# Shaping a minibinder against CtsR

CtsR is a transcriptional regulator that represses heat-shock genes in Bacillota. The site considered here includes a largely hydrophobic surface formed by helices in its C-terminal half. The starting design, an 89-residue minibinder, lays its long first helix across this surface and on to the target's N-terminal helices, with its third helix alongside.

Target sequence: MARLSDIIEEFIKEMFNNNSNNNVIFIKRNELADQFRCAPSQINYVLTTRFTYEKGYLIESKRGGGGHIAIKQLEKDCFNNREEVINESIGDTITYHNASALLDHLHESEIISKRECEIMKMAVNDRSLASSENRNKVRADILKGMIMIILS

Starting binder sequence: SPPPGTPQAILNAIFLIEMDGRLQFLNALVALYQKYAGGNEAVKPYIEEMKALIAQMEEAKKKIDYKEFKRLLKEFQKAKAKYEAELAQ

Structure prediction before any mutation:
């Protein structure tokens, strides 16, 4: 009978196998725990014992507990450019009209909550940026940061 | 492709990132289910259903059709629940 830790390790390795163009995977600790019906501490045990630097892995976690993790294979080029793709899609400047329309669509798509949408709109509206000489550039920079947090 | 800074350009990038991550997870899950099914004929139809849904989700991703992708994901979760219920017997 395979141990749960071995099954979780195998699943994570299989995520790499099904994406030959990606040497990094992104996964939420709580999603793994829910799938395998185990405590988040079991997931942490697998990550810290089976996915070590000595075994060719780098783990980046932004928060403890149920947050996101990125697992990178060190012997492959890290070519996952999530940040670059998002930054290029936004460009150097964005109007409030386009930023607010995007945020509305993200809410409609259930990617962000209504409260998140309202907070983000306030962060980038013209009143909040009134002291900037280049509001559309500052807005784009703020939006890039916010989207990376949403996707993490 | 839409110009940078338009809502559609940004949405397309976000949707593709979300769909890629979801498919990576689901493909790994089905591979695991396939491996541990062994000769269990009772779960085999649900594994095949999940595989077919993943193929349809890949097509939705090619079209950047996030609404259809989410619809198919709900159908995948139903097939997964059937697999798990059969396995528990």
């Amino acid at each position: 009978m395979a141990r749960l830790s071995d099954i979780i390790e195998e699943f994570i390795k299989e995520m790499f196998n099904n994406n030959s163009n990606n040497n990094v995977i992104f996964i939420k600790r709580n999603e793994l725990a829910d799938q395998f019906r185990c405590a988040p501490s079991q997931i942490n045990y697998v990550l810290t014992t089976r996915f070590t630097y000595e075994k060719g892995y780098l783990i980046e976690s932004k928060r403890g507990g149920g947050g996101h993790i990125a697992i990178k294979q060190l012997e492959k080029d890290c070519f996952n450019n999530r940040e670059e793709v998002i930054n290029e899609s936004i460009g150097d400047t964005i109007t409030y009209h386009n930023a607010s329309a995007l945020l509305d669509h993200l809410h409609e798509s259930e990617i962000i909550s209504k409260r998140e949408c309202e907070i983000m709109k306030m962060a980038v509206n013209d009143r909040s940026l009134a002291s900037s000489e280049n509001r559309n550039k500052v807005r784009a920079d703020i939006l890039k940061g916010m989207i990376m947090i949403i996707l993490s | 492709s839409p110009p940078p800074g338009t809502p559609q350009a940004i949405l397309n990038a976000i949707f593709l990132i979300e769909m890629d991550g979801r498919l990576q997870f689901l493909n790994a899950l089905v591979a695991l289910y396939q491996k541990y099914a062994g000769g269990n004929e009772a779960v085999k139809p649900y594994i095949e259903e999940m595989k077919a849904l993943i193929a349809q989700m890949e097509e939705a991703k090619k079209k950047i059709d996030y609404k259809e992708f989410k619809r198919l994901l709900k159908e995948f979760q139903k097939a997964k629940a059937k697999y798990e219920a059969e396995l528990a017997q």

All structures and binding outcomes described here are predicted by computation, not measured in a laboratory. Each step applies several mutations to the current lead, the best design so far, and is judged against it.

## Step 1: E18P, N27Y and A31V

In the binder's first helix, Glu18 rests against target Leu151, Asn27 against target Asn18, and Ala31 against target Glu14.

The variant ranks far worse, and the model cannot place it reliably. Proline lacks the backbone NH that a helix needs for hydrogen bonding, so E18P is a plausible culprit, though the other mutations may contribute.

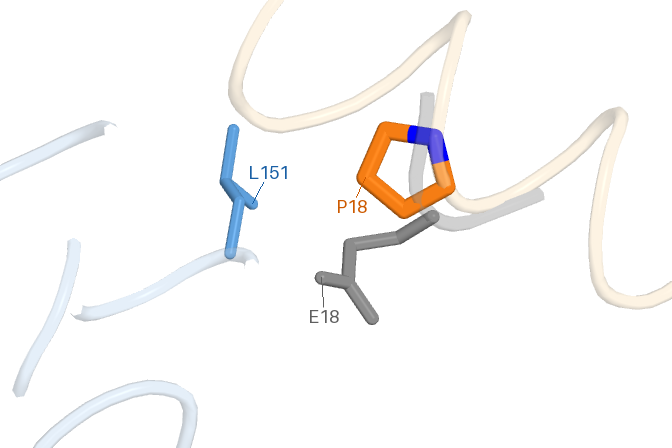
E18P near target Leu151, with the variant laid onto the earlier pose, the old side chain in gray, the new in orange and the target in blue. Dashes in these pictures mark polar contacts in a single prediction; the text follows the consensus of the predictions, so the two can differ.

## Step 2: T6I, R22E and K70S

Binder Thr6 grazes target Asn98, Arg22 forms a salt bridge with target Glu31, and Lys70 hydrogen-bonds to the backbone of target Ser109.

The result is a large predicted loss, with no dependable bound structure. R22E would put two negative charges together, and serine is probably too short to replace lysine's hydrogen bond.

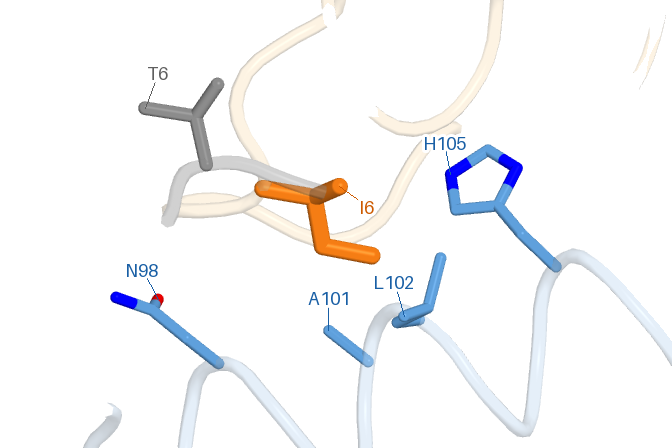
T6I beside target Asn98, Ala101, Leu102 and His105.

## Step 3: L11G and K80E

Binder Leu11 nestles among target Leu102, His105 and Leu106, while Lys80, in the third helix, hydrogen-bonds to target Gln35.

By the model, this variant is far less likely to bind, and its placement is uncertain. Glycine removes a hydrophobic side chain and tends to loosen helices; the charge reversal at position 80 may add to the cost.

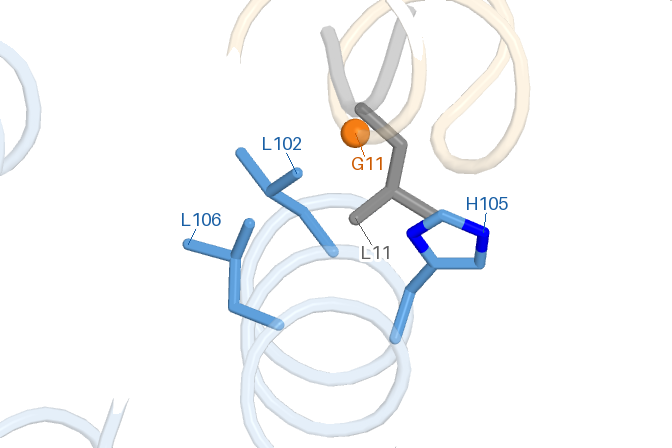
L11G facing target Leu102, His105 and Leu106.

## Step 4: P7Y, A28L and Y66W

Binder Pro7 sits on target Asn98, Ala101 and Leu102, and Ala28 on target Phe11, Glu14 and Met15. Binder Tyr66 covers target Ser109 and Ile111.

This design is predicted to bind far worse, and no convincing complex emerges. All three side chains grow, so crowding at already occupied surfaces is a reasonable guess.

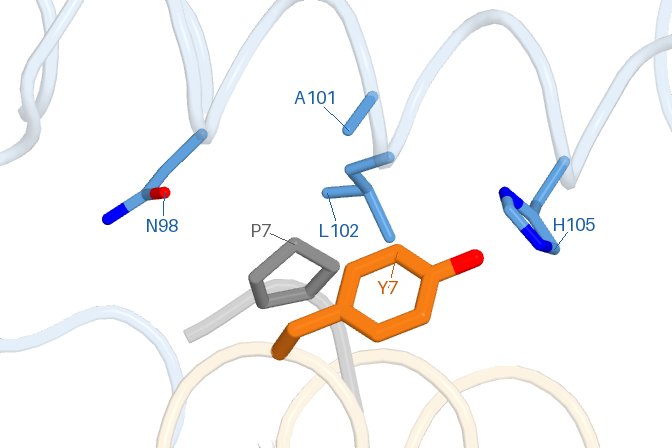
P7Y with target Asn98, Ala101, Leu102 and His105.

## Step 5: I10V and E18D

Binder Ile10 contacts target Ser89, Ile90 and Leu102, and Glu18 reaches target Leu151. Each mutation removes one carbon.

The pair ranks worse. Val10 keeps the same partners, but Asp18 makes no lasting contact. The lost reach to Leu151, along with aspartate's poor fit in helices, may explain the decline.

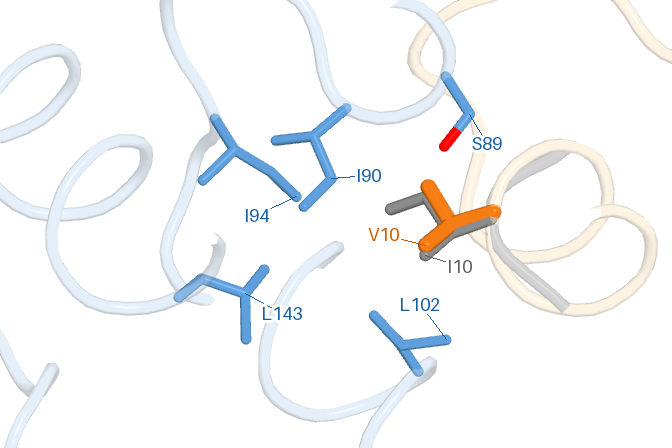
I10V among target Ser89, Ile90, Ile94, Leu102 and Leu143.

## Step 6: L11M, I17V and R22G

Binder Leu11 meets target Leu102, His105 and Leu106; Ile17 meets target Arg82, Ile86 and Leu151; and Arg22 pairs with target Glu31.

A predicted loss follows. Met11 keeps leucine's partners, but Val17 loses Leu151 and Gly22 loses the salt bridge. Binder Gly5 also gives up hydrogen bonds to target Ile90 and Asn98. Extra packing by binder Ile14 and a salt bridge from Glu18 to target Arg82 apparently cannot compensate.

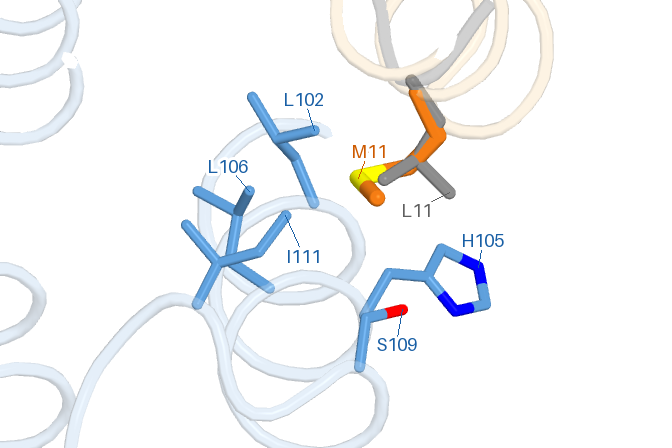
L11M beside target Leu102, His105, Leu106, Ser109 and Ile111.

## Step 7: E18L and F25Y

The current lead is still the starting design, whose Glu18 lies on target Leu151 and whose Phe25 touches target Phe11, Glu31 and Gln35.

The variant is predicted to bind far better and becomes the current lead. Leu18 contacts target Ile111 as well as Leu151, while Tyr25 lies against target Phe11, Met15, Glu31 and Leu32. Replacing a charge with leucine beside hydrophobic residues probably helps, although neither mutation is tested alone. The gain comes despite binder Gln24 losing target Met15 and binder Glu84 losing its salt bridge to target Arg37.

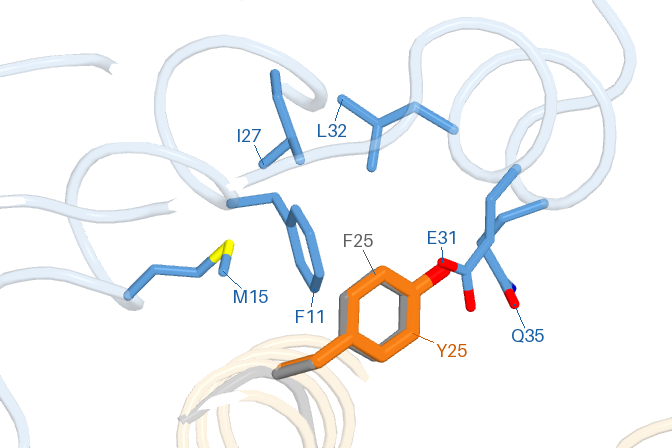
F25Y among target Phe11, Met15, Ile27, Glu31, Leu32 and Gln35.

## Step 8: A9N, I10Q and I17R

Binder Ala9 brushes target Ser89. Binder Ile10 fits against target Ser89, Ile90 and Leu102, and Ile17 against target Arg82, Ile86 and Leu151.

The design ranks far worse and docks differently. Asn9 has no stable partner, Gln10 hydrogen-bonds to the Ser89 backbone, and Arg17 touches target Val85 and pairs with target Glu88. These polar interactions seem a poor exchange for the isoleucines' hydrophobic packing.

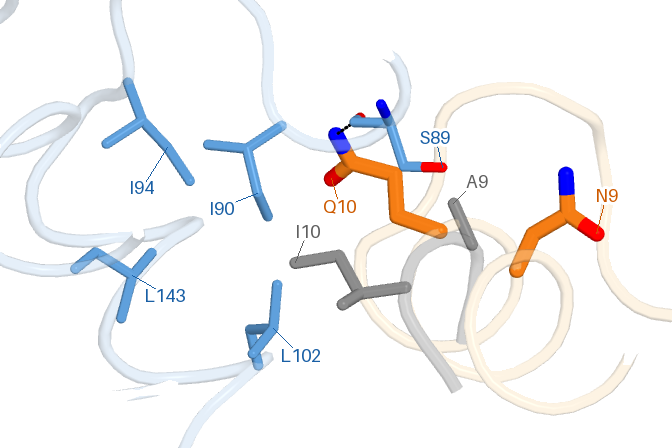
I10Q and A9N near target Ser89, Ile90 and Leu102.

## Step 9: I10V, L18I and Q24A

Binder Ile10 touches target Ser89, Ile90 and Leu102, Leu18 touches target Ile111 and Leu151, and Gln24 now leans on target Asn18.

Predicted binding is about the same, so the current lead stays. Val10 and Ile18 retain those partners, and Ala24 contacts target Asn19. Similar aliphatic side chains appear acceptable here, which points toward E18D as the larger problem in step 5.

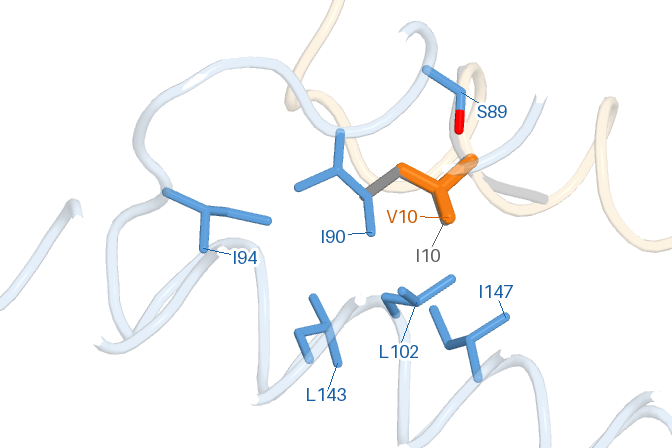
I10V with target Ser89, Ile90, Leu102 and Ile147.

## Step 10: I14N, K80E and E84M

Binder Ile14 presses against target Leu106 and Ile147. In the third helix, Lys80 hydrogen-bonds to target Gln35, and Glu84 skims target Gln35 and Arg37.

The predicted loss is large, leaving no trustworthy pose. A polar asparagine probably suits the hydrophobic surroundings of position 14 badly. However, K80E also appears in step 3 and could contribute to both losses.

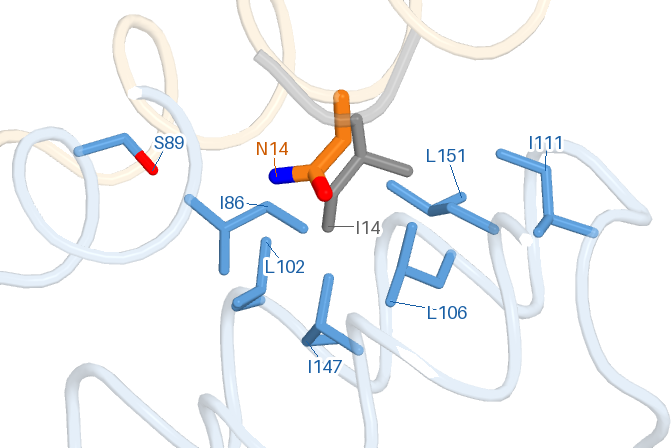
I14N surrounded by target Ile86, Leu106, Ile111, Ile147 and Leu151.

## Step 11: A13N and Q24I

Binder Ala13 lies just within reach of target Val85, Ile86 and Ser89, and Gln24 rests on target Asn18.

The model finds this variant less likely to bind. Yet Asn13 contacts Val85 and hydrogen-bonds to Ser89, Ile24 touches target Met15, Asn18 and Asn19, and binder Glu84 regains its salt bridge. Losses elsewhere may outweigh these additions: binder Gly5 drops its bonds to target Ile90 and Asn98, and Tyr25 leaves target Leu32.

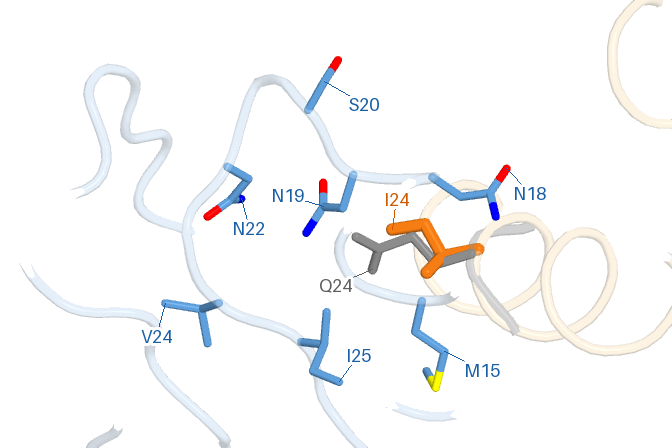
Q24I near target Met15, Asn18 and Asn19.

## Step 12: P4R, I14V and Y33K

Binder Pro4 sits loosely by target residues Glu88 to Gly91, Ile14 contacts target Leu106 and Ile147, and Tyr33 now only grazes target Gln35.

This combination ranks better and is carried forward as the current lead. Arg4 and Val14 make only light contacts, while Lys33 forms a salt bridge with target Glu60, on a strand.

The pose also shifts. Binder Tyr25 trades target Phe11 and Met15 for Tyr53 and Leu58, binder Ile17 adds target Val85, and binder Arg22 parts from target Glu31. The new charge pair may favor this arrangement, but the mutations' separate effects are unknown.

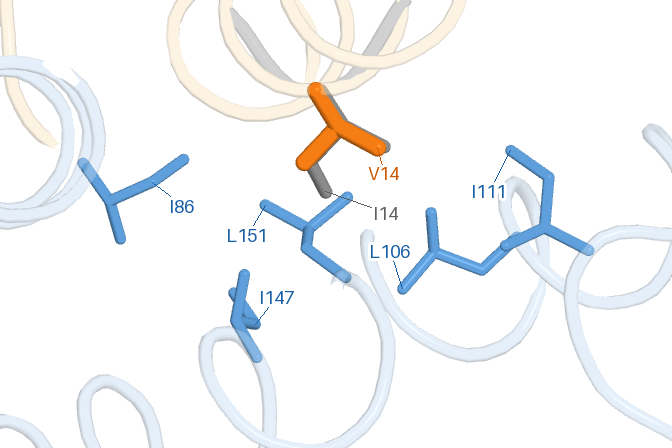
I14V with target Ile86, Leu106, Ile111, Ile147 and Leu151, the old binder laid onto the new pose.

## Step 13: I10N and L32M

Binder Ile10 still meets target Ser89, Ile90 and Leu102. Binder Leu32 now lies across the target's strands, on Val24, Leu58, Ile59, Glu60 and Lys72.

The variant is far less likely to bind, by the model, which settles on no clear pose. As with glutamine in step 8, an amide at position 10 may disrupt packing that valine preserves. A cost from Met32 remains possible.

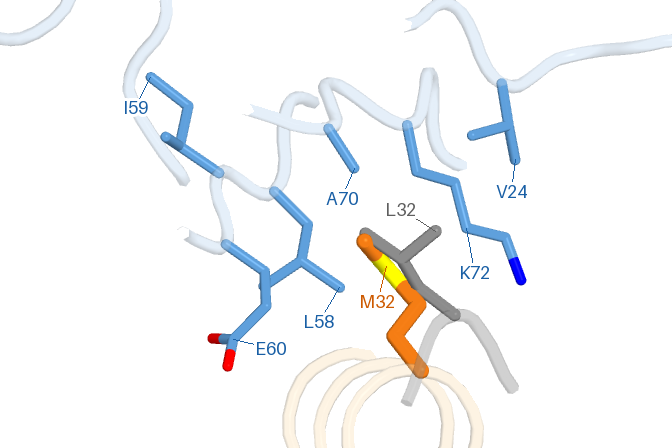
L32M against target Val24, Leu58, Ile59, Glu60, Ala70 and Lys72.

## Step 14: L18F, L29K and L32P

Binder Leu18 contacts target Ile111 and Leu151, Leu29 lightly touches target Leu58, and Leu32 occupies the strand surface around target Ile59.

The design ranks far worse. Phe18 keeps both partners, but Lys29 and Pro32 make no lasting contact. Binder Lys35 also loses target Val24, and Tyr36 loses packing against target Glu60 and Ser61. The clustered losses suggest that proline distorts this end of the helix.

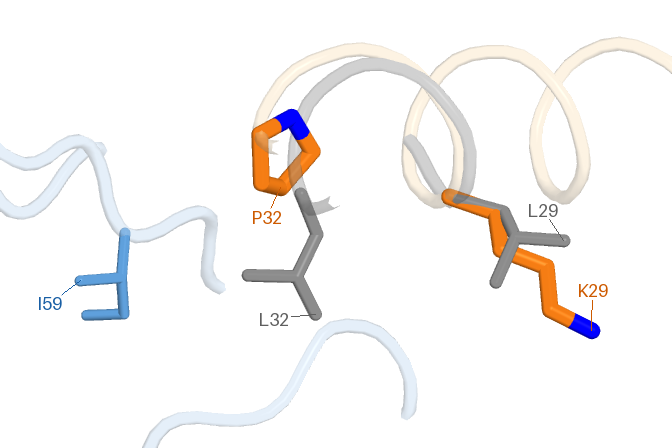
L32P and L29K near target Ile59, the old binder laid onto the new pose.

## Step 15: Y25K, K35D and Q89I

Binder Tyr25 rests on target Tyr53 and Leu58, Lys35 touches target Val24, and the terminal Gln89 brushes target Lys62.

The ranking is essentially unchanged, and the current lead is kept. Lys25 still contacts Tyr53, Asp35 and Ile89 make only glancing contacts, and binder Lys33 adds packing against target Glu60. The mutated positions seem fairly permissive in this pose.

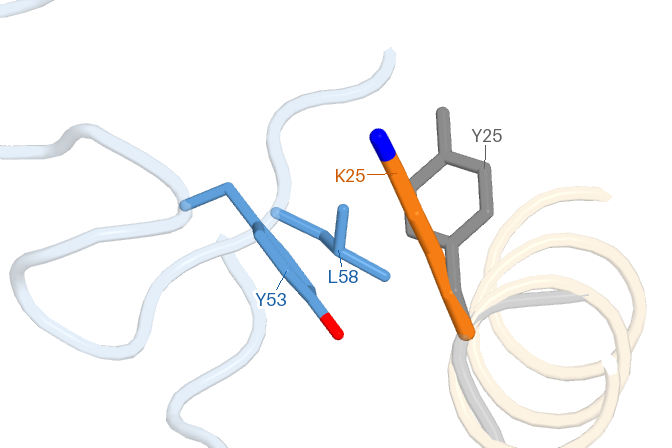
Y25K beside target Tyr53 and Leu58.

## Step 16: L18Y and Y36H

Binder Leu18 sits on target Ile111 and Leu151. Binder Tyr36 fits against target Glu60, Ser61, Ile69 and Ala70 and hydrogen-bonds to the backbone of target Lys62 and His68.

A large predicted loss results. Tyr18 keeps leucine's partners, but His36 has no steady contact, probably because it cannot match tyrosine's reach. Binder Leu32 and Lys35 lose target Val24. Binder Tyr66 also loses target Ile111, so crowding by Tyr18 may contribute.

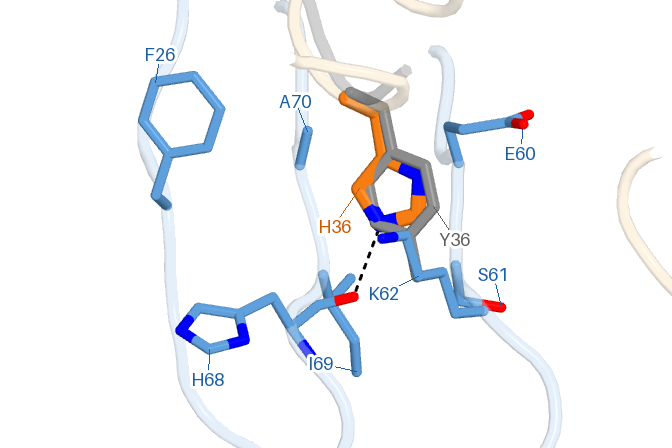
Y36H among target Phe26, Glu60, Ser61, Lys62, His68, Ile69 and Ala70.

## The resulting design: P4R, I14V, E18L, F25Y and Y33K

The best design overall comes from step 12 and includes the mutations of step 7. It is predicted to bind far better than the start, with a confidently modelled interface.

Final binder sequence: SPPRGTPQAILNAVFLILMDGRLQYLNALVALKQKYAGGNEAVKPYIEEMKALIAQMEEAKKKIDYKEFKRLLKEFQKAKAKYEAELAQ

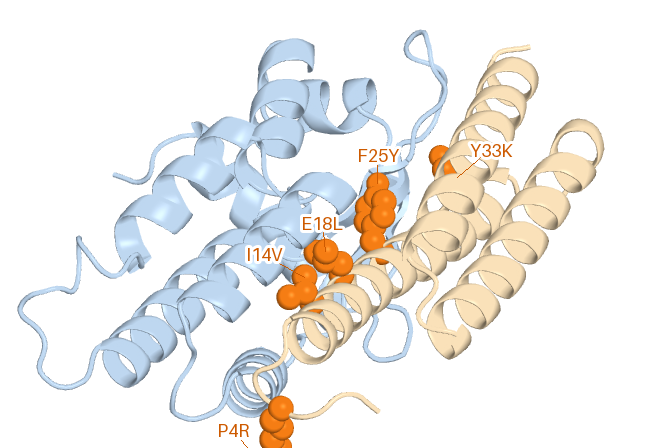
The final complex, with the target in pale blue, the binder in pale orange and side chains that differ from the start as orange spheres.

## What CtsR wants from a binder

The predictions favor a hydrophobic stripe of binder Pro7, Ile10, Leu11, Phe15, Ile17 and Leu18 against the target's C-terminal helices. Position 10 appears to accept isoleucine or valine, and position 18 leucine or isoleucine in preference to an acid. Position 14 stays aliphatic in every lead. Beside this stripe, binder Gly5 and Lys70 hydrogen-bond to the backbone of target Ser89 and Ser109, respectively, and Tyr66 covers target Ile111.

At the target's strands, the favored binder offers leucine at 32 for packing, lysine at 33 opposite target Glu60, and tyrosine at 36 to combine packing with hydrogen bonds to the backbone. Binder positions 25, 35 and 89 look more forgiving.

Although the mutations come in groups, the predictions argue against proline or glycine substitutions within the long helix, polar residues in the hydrophobic stripe, and a shorter side chain at 36. Added bulk at close contacts also deserves caution, as do new hydrogen bonds gained at the expense of existing packing.